# Shaping a nanobody against a UspA family protein

The target, a nucleotide-binding universal stress protein of the UspA family from Bacillales: MGAYKNILLGVDVHGPEGNKPFQQACAYARDHDATLHIATVLNTKGASTQERMDPKLKELKRQAYEILEDYQQQAKEKGVSHVKMILDTGSPKARITRHLVPEYDIDLVVVGATQGNKLENILLGSDAEGIIREAKCDVLTVRE

The starting binder, a nanobody (VHH): EVQLVESGGGLVQAGGSLRLSCVASGITDWDYWVAWYRQPPGNERDWVATIGPRNDSYADSVKGRFTVSRDNAKNTLYLQMNSLEPEDTATYYCWDMIDDIWGQGTLVTVSS

The predicted pose of the binder on its target:
């Protein structure tokens, strides 16, 4: 099959330090000369329109962009030539699989998973399983 | 409410220069996370440049030719475009990334 061209990494509000999915996404992006899309989805499921427009959400967006900028800078330092930041809002699984993947022609999604034989992994595995089930592209799960 | 209005577009010869303006009205935190995008005819909207809190960033295709700046007293962003090429022909938009508000765009046509 052909090389990956557009890779998506979903991140939460924690920075890139010690983030194994981030390290793997960078390695794949380098190896394939792909564009790395680093995305975070602020969960607004169930929020009213007014709540999504309030100043607290604006501050969360600023903080998210600062974190994404840190990811972008570190990806460039690791030799990734093309890095984009994406901030989205809504239901994270749905936004990733139904909107971000088709919008950016994503052919690889990188997700993290909890280490294999713990109860916490079952919950994270369900999130990763949902992405694997619904995404119309390859999915790489990375154990932390 | 926040409204963004782009201006300064027009017809220019290849090798020429234009300066686009994006004027914000309404109450906004008009400091950082504001971007310029462009949509070439028949194509998708492409990122051009972003004003960030520590650094301004540019797409590779415009680096060295385009410069972003702002005048906070006037709530105005500028995109200085030098050494224009026909491939720069597009409708240019400014985007307030925090409020998620786009302007209506201004058309730039670069003739060969």
């Amino acid at each position: 099959m052909g090389a990956y061209k557009n890779i998506l990494l979903g991140v939460d509000v924690h920075g890139p330090e010690g983030n194994k999915p981030f390290q793997q996404a960078c390695a794949y992006a380098r190896d394939h000369d792909a564009t790395l899309h680093i995305a975070t989805v602020l969960n607004t499921k169930g929020a009213s329109t007014q709540e999504r427009m309030d100043p607290k959400l604006k501050e969360l967006k600023r903080q998210a962009y600062e974190i994404l900028e840190d990811y972008q800078q570190q990806a460039k330092e690791k030799g990734v030539s093309h890095v984009k930041m994406i901030l989205d809002t809504g239901s994270p699984k749905a936004r990733i699989t139904r909107h971000l993947v088709p919008e950016y022609d994503i052919d690889l999604v990188v997700v993290g998973a909890t280490q294999g034989n713990k109860l916490e992994n079952i919950l994270l595995g369900s999130d990763a399983e949902g992405i694997i089930r619904e995404a119309k592209c390859d999915v790489l799960t990375v154990r932390e | 409410e926040v409204q963004l209005v782009e201006s300064g577009g027009g017809l220019v010869q290849a090798g020429g220069s234009l300066r686009l303006s994006c004027v914000a009205s309404g109450i906004t935190d008009w400091d950082y996370w504001v971007a310029w995008y462009r949509q070439p005819p028949g194509n998708e909207r492409d990122w051009v440049a972003t004003i960030g809190p520590r650094n301004d960033s540019y797409a590779d295709s415009v680096k060295g030719r385009f410069t972003v700046s702002r005048d906070n007293a006037k709530n105005t962003l500028y995109l200085q475009m030098n050494s224009l090429e026909p491939e720069d022909t597009a409708t240019y938009y400014c985007w307030d990334m925090i409020d998620d508000i786009w302007g209506q765009g201004t058309l730039v046509t670069v003739s060969s």

The site lay mainly on a helical stretch of the target, from Lys58 to Lys76, beside strand residues His82 to Met85. Target Tyr65 offered an aromatic surface between a basic patch (Lys58, Lys61, Arg62) and an acidic one (Glu66, Glu69, Asp70). Numbering runs sequentially along each chain, without an antibody scheme. All structures and outcomes here are computed predictions that have not been verified by measurement.

## Step 1

The predicted call for Arg54 to Tyr with Ile98 to Val was that binding fell sharply, so the starting design remained the running best.

Binder Arg54, in CDR2, had formed salt bridges with target Glu69 and Asp70, which neutral tyrosine cannot do. Ile98, in CDR3, had rested against target Lys58, Lys61, Arg62 and Tyr65, with a backbone hydrogen bond to Lys61. The variant had no reliable pose, and neither mutation could be singled out.

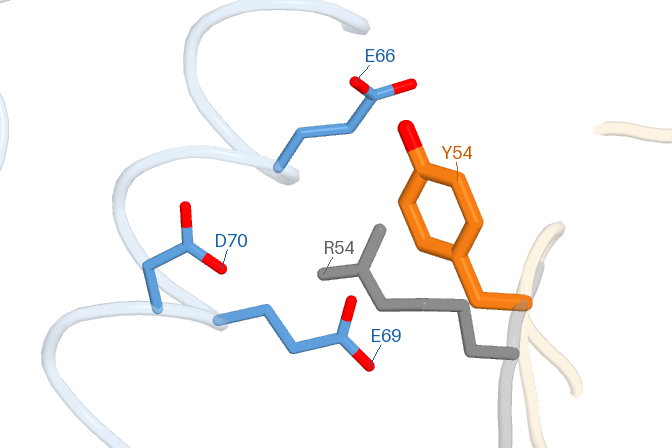
Arg54 to Tyr overlaid on the earlier pose near target Glu66, Glu69 and Asp70, with the old side chain gray, the new orange and target residues blue. The close-ups each come from a single predicted structure, whose polar contacts are dashed; a bond that most other predictions lack is treated as absent in the text.

## Step 2

With Met97 to Glu, Ile98 to Tyr and Asp100 to Gln, engagement with the target likely faded greatly, and the mutations were dropped.

In CDR3, Met97 had lain against target Tyr65, while Asp100 only grazed target Lys61. No dependable pose emerged. A charge at 97 and a bulky ring at 98 may have suited this compact, nonpolar contact poorly.

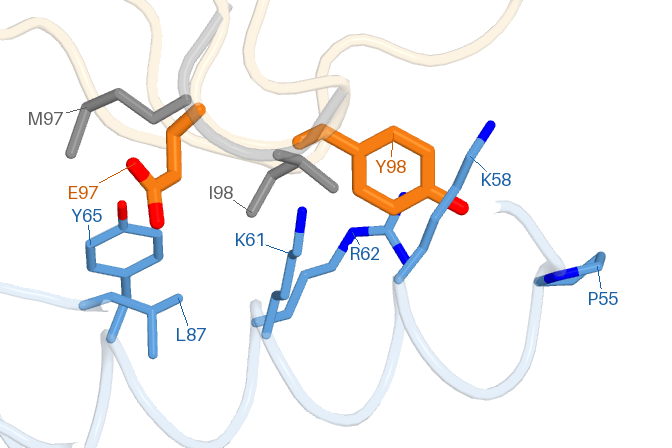
Ile98 to Tyr and Met97 to Glu overlaid on the earlier pose near target Lys58, Lys61, Arg62 and Tyr65.

## Step 3

For Asp29 to His, Met97 to Leu and Ile98 to Val, predicted affinity declined steeply from the running best, which stood.

Binder Asp29, in CDR1, had paired with target Arg62, and histidine lacks the negative charge for that. The CDR3 mutations stayed hydrophobic but reshaped the surface facing target Tyr65. The variant could not be placed with confidence, leaving the cause unresolved.

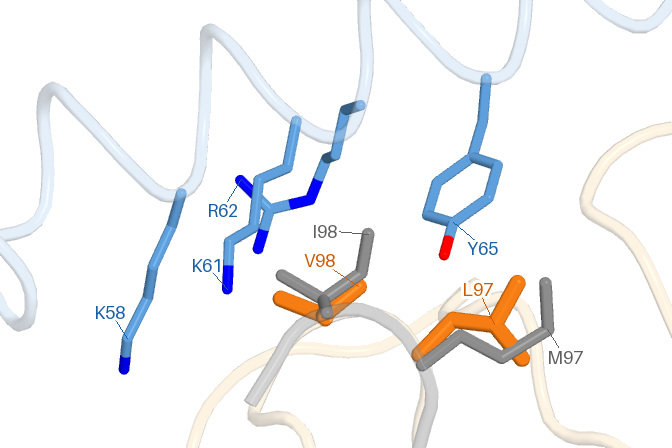
Ile98 to Val and Met97 to Leu overlaid on the earlier pose near target Lys58, Lys61, Arg62 and Tyr65.

## Step 4

The call for Ile98 to Asp with Asp99 to Trp was a large drop in predicted binding, and neither was kept.

An acid at 98 might seem to suit the target's basic patch, but isoleucine had been packing there, and lysine and arginine have long nonpolar stems. Tryptophan also removed the charge that let binder Asp99 pair with target Lys58. Either loss could have contributed, though no convincing pose was available to check.

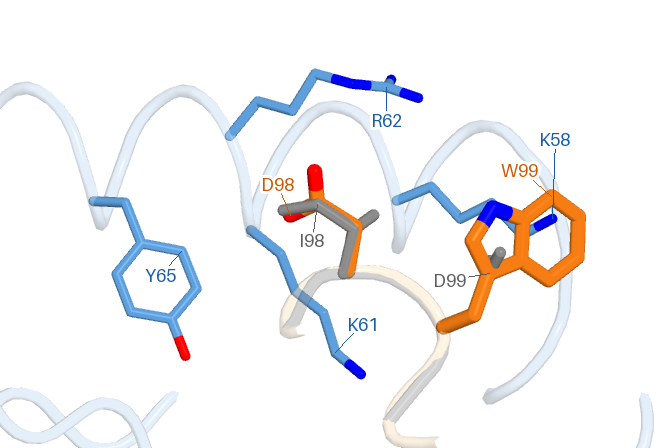
Ile98 to Asp and Asp99 to Trp overlaid on the earlier pose near target Lys58, Lys61, Arg62 and Tyr65.

## Step 5

With Trp33 to Phe, Pro53 to Leu and Ser57 to Asp, engagement likely intensified greatly, and this variant became the running best.

Phe33, in CDR1, kept tryptophan's packing against target Tyr65, Glu66 and Glu69. In CDR2, Pro53 had only brushed target Glu69, whereas Leu53 leaned on Glu66 and made a backbone hydrogen bond to Glu69. Ser57 had had no steady partner, but Asp57 hydrogen-bonded to target Gln72 and formed a salt bridge with Lys76.

Binder Arg54 and Asn55 also gained backbone hydrogen bonds to target Glu69, and Asn55 reached Gln73, while Ile98 lost its bond to target Lys61. Replacing proline frees a backbone NH and may have let the loop settle around Glu69, although the mutations shared the credit.

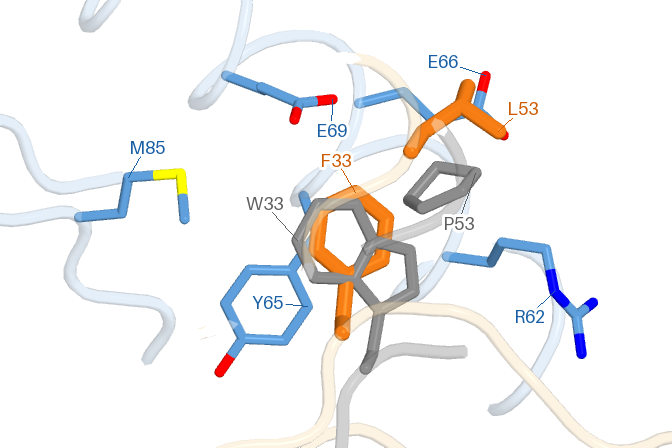
Trp33 to Phe and Pro53 to Leu near target Arg62, Tyr65, Glu66 and Glu69.

## Step 6

For Asp31 to Gln with Asp57 to Tyr, predicted affinity declined from the running best, so both were set aside.

Binder Asp31, in CDR1, had been making salt bridges with target Lys58 and Arg62; glutamine held no steady contact. Tyr57 gave up the Gln72 hydrogen bond and Lys76 salt bridge, instead packing against target Glu69, Gln72 and Met85 and hydrogen-bonding to Glu69. Binder Asp29 regained target Arg62, and Phe33 slipped off Glu69. The new contacts apparently did not repay the lost charge pairs.

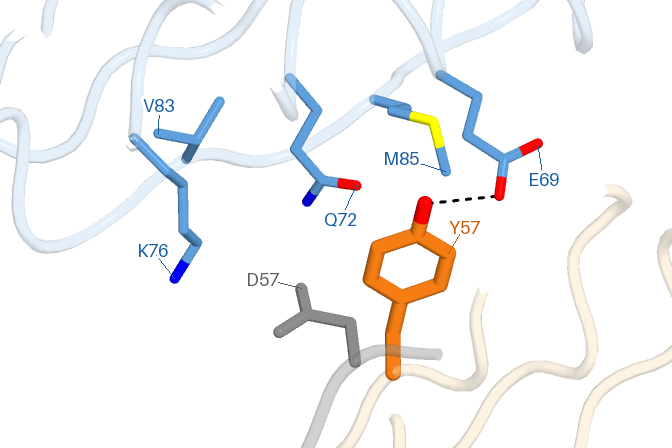
Asp57 to Tyr near target Glu69, Gln72, Lys76 and Met85.

## Step 7

The predicted call for Phe33 to Leu, Asn55 to Leu and Ile98 to Asn was that binding fell heavily, and the running best held.

The variant lost the ring that had met target Tyr65, the amide that had bonded to target Gln73, and the nonpolar side chain at 98. Each loss was a plausible cause, but the pose was too uncertain to say more.

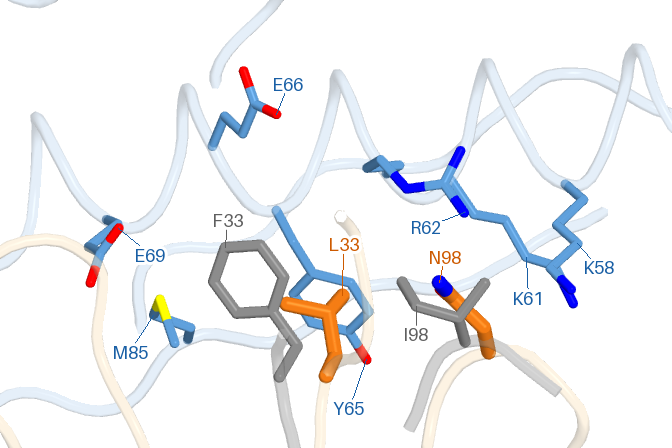
Ile98 to Asn and Phe33 to Leu overlaid on the earlier pose near target Lys58, Arg62, Tyr65 and Glu69.

## Step 8

With Thr28 to Lys and Leu53 to Ile, engagement likely faded, and neither was carried forward.

Binder position 28, in CDR1, had no stable contact before or after. Ile53 kept leucine's packing on target Glu66 and backbone bond to Glu69, and binder Ile98 recovered its bond to target Lys61. The contacts did not explain the decline.

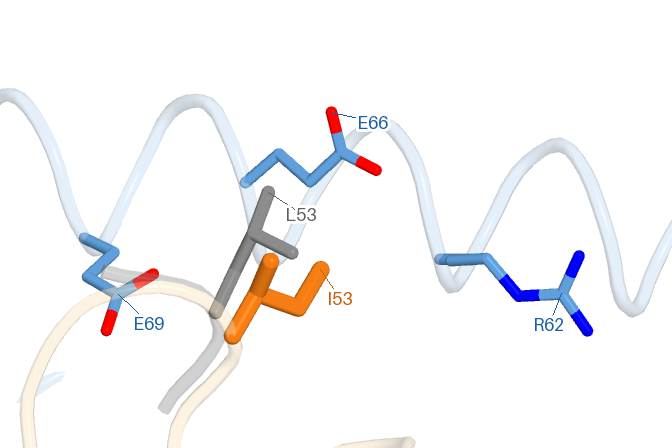
Leu53 to Ile near target Arg62, Glu66 and Glu69.

## Step 9

For Gly52 to Leu, Leu53 to Val and Asp99 to Glu, modelled affinity fell below the running best, which was retained.

Gly52 had scarcely met target Glu69, while Leu52 packed against it and Met85. Val53 still touched target Glu66 but lost the backbone bond to Glu69. Glu99 kept the salt bridge to target Lys58 and added packing there. Binder Asn55 gained packing and a hydrogen bond with target Glu69, while Phe33 lost touch with it. Rearrangement around Glu69 may have cost more than the added contacts supplied.

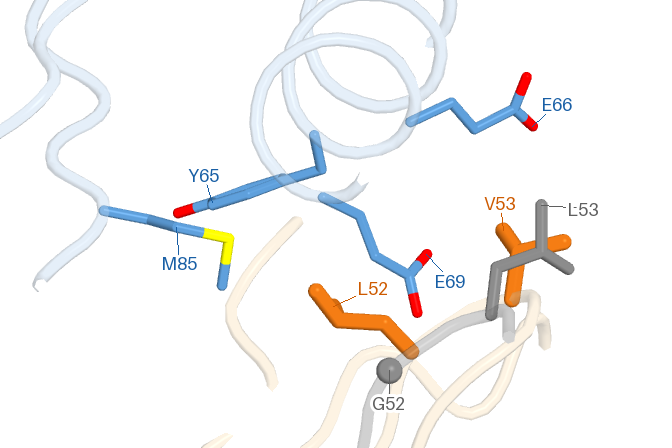
Leu53 to Val and Gly52 to Leu near target Tyr65, Glu66, Glu69 and Met85.

## Step 10

The call for Leu53 to Val, Arg54 to Glu and Met97 to Ile was a steep fall in predicted binding, and all were discarded.

Binder Arg54 had held a salt bridge with target Asp70 and a backbone bond to Glu69, so glutamate there would be expected to meet repulsion. Branching close to the backbone at 53 and 97 may also have disturbed packing on target Glu66 and Tyr65. No trustworthy pose separated these possibilities.

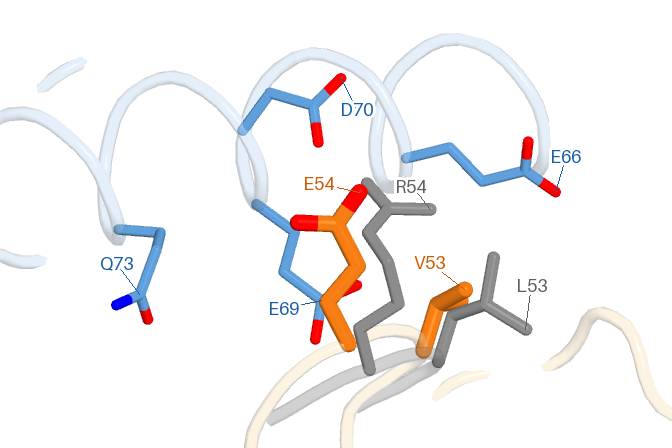
Leu53 to Val and Arg54 to Glu overlaid on the earlier pose near target Glu66, Glu69 and Asp70.

## Step 11

With Asp31 to Glu and Phe33 to His, engagement likely weakened, leaving the running best unchanged.

Glu31 kept the charge yet lost the salt bridges to target Lys58 and Arg62, only skimming the latter, which suggested that length mattered too. The smaller, more polar His33 retained target Tyr65 but no longer covered Glu66 or Glu69. Binder Asn55 also lost its bond to target Gln73.

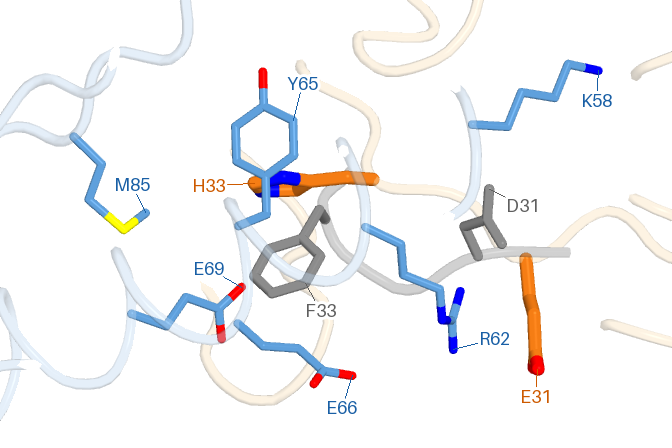
Phe33 to His and Asp31 to Glu near target Lys58, Arg62, Tyr65, Glu66 and Glu69.

## Step 12

For Thr28 to Ser, Gly52 to Val and Leu53 to Asp, predicted affinity dropped far below the running best, and none was adopted.

Binder Thr28 had had no lasting contact to lose. Aspartate at 53 would bring a negative charge beside target Glu66 and Glu69, and valine at 52 could restrict a loop that glycine had left flexible. Both remained inferences, since no pose was secure.

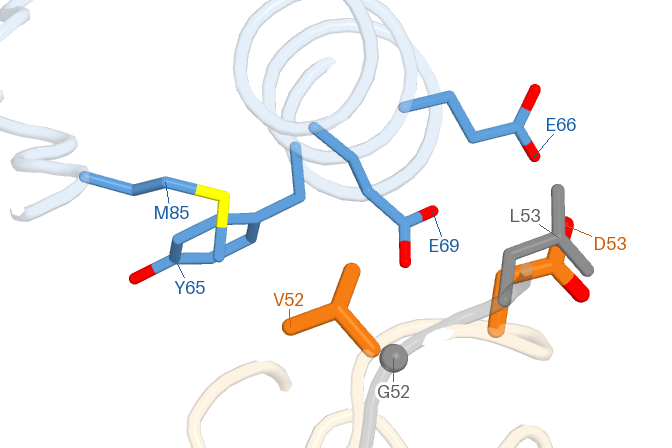
Leu53 to Asp and Gly52 to Val overlaid on the earlier pose near target Tyr65, Glu66, Glu69 and Met85.

## Step 13

The predicted call for Asp57 to Glu with Ile98 to Trp was that binding went far down, so the running best stayed.

The longer acid might have missed target Gln72 and Lys76. Tryptophan was probably too bulky for isoleucine's place between the target's basic patch and Tyr65, as tyrosine may have been in step 2. Again, the variant found no credible pose.

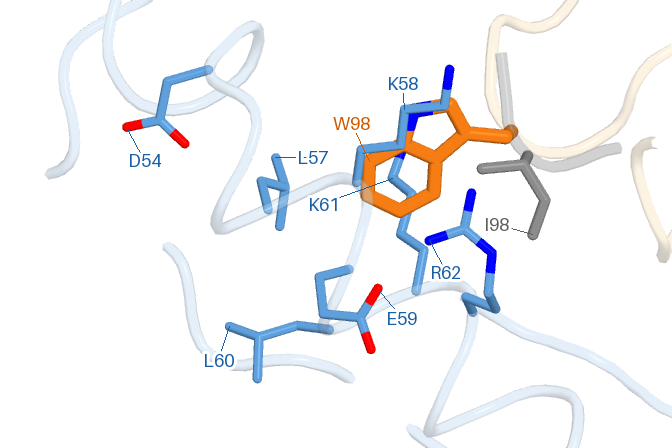
Ile98 to Trp overlaid on the earlier pose near target Lys58, Lys61 and Arg62.

## Step 14

With Phe33 to Trp and Ile98 to Val, engagement likely intensified, and this variant became the running best.

The restored Trp33 packed against target Arg62, Tyr65 and Glu66, and exchanged phenylalanine's packing on Glu69 for a hydrogen bond, which the indole NH can donate. Val98 kept target Lys58, Arg62 and Tyr65 but released Lys61. Binder framework residue Asp60 gained packing on target His82, while Asn55 lost its bond to Gln73.

Valine at 98 had also appeared in steps 1 and 3, so those declines probably reflected the accompanying mutations or the earlier CDR2. Its own contribution here was not isolated.

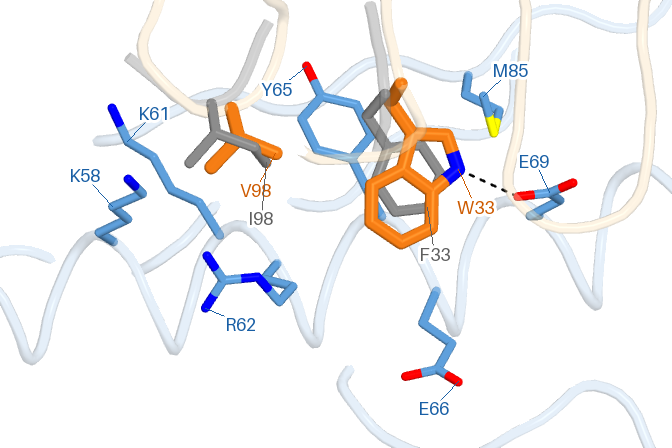
Phe33 to Trp and Ile98 to Val near target Lys58, Arg62, Tyr65, Glu66 and Glu69.

## Step 15

For Arg54 to Lys with Asn55 to Gly, predicted affinity showed no real departure from the running best, which was kept.

Both CDR2 positions preserved their backbone hydrogen bonds to target Glu69, which plausibly explained why the asparagine side chain could be spared. Lys54 added packing on Glu69 and a salt bridge with target Asp70, without an evident net gain.

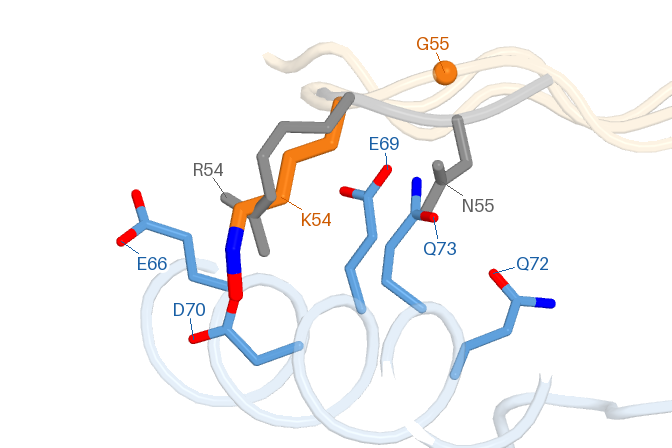
Arg54 to Lys and Asn55 to Gly near target Glu69, Asp70 and Gln73.

## What the predictions favor

The overall best design came from step 14: EVQLVESGGGLVQAGGSLRLSCVASGITDWDYWVAWYRQPPGNERDWVATIGLRNDDYADSVKGRFTVSRDNAKNTLYLQMNSLEPEDTATYYCWDMVDDIWGQGTLVTVSS

It differed from the start by Pro53 to Leu, Ser57 to Asp and Ile98 to Val. It was predicted to bind far better, with moderate confidence in the interface.

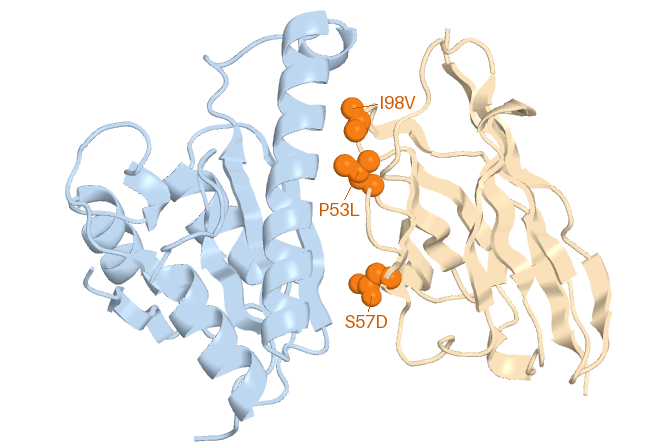
The whole final complex, with the target pale blue, the binder pale orange and side chains that differ from the start as orange spheres.

The predictions favored a nonpolar center around target Tyr65: a large aromatic at binder position 33, methionine at 97, and valine or isoleucine at 98. In CDR2, they favored glycine at 52, leucine at 53 and a basic residue at 54, with the backbone of 53 to 55 bonding to target Glu69.

Around that center, binder aspartates met the target's positive charges: Asp31 at Arg62, Asp99 at Lys58 and Asp57 at Lys76. Framework residues Trp47 and Asp60 extended the contact to target Lys84 and His82.

The predictions disfavored bulky or polar residues at 98, smaller replacements for the aromatic at 33, acids at 53 or 54, and replacing the aspartates at 31 or 57. Because mutations always came in groups, these preferences rest on combinations, and no single position was tested alone.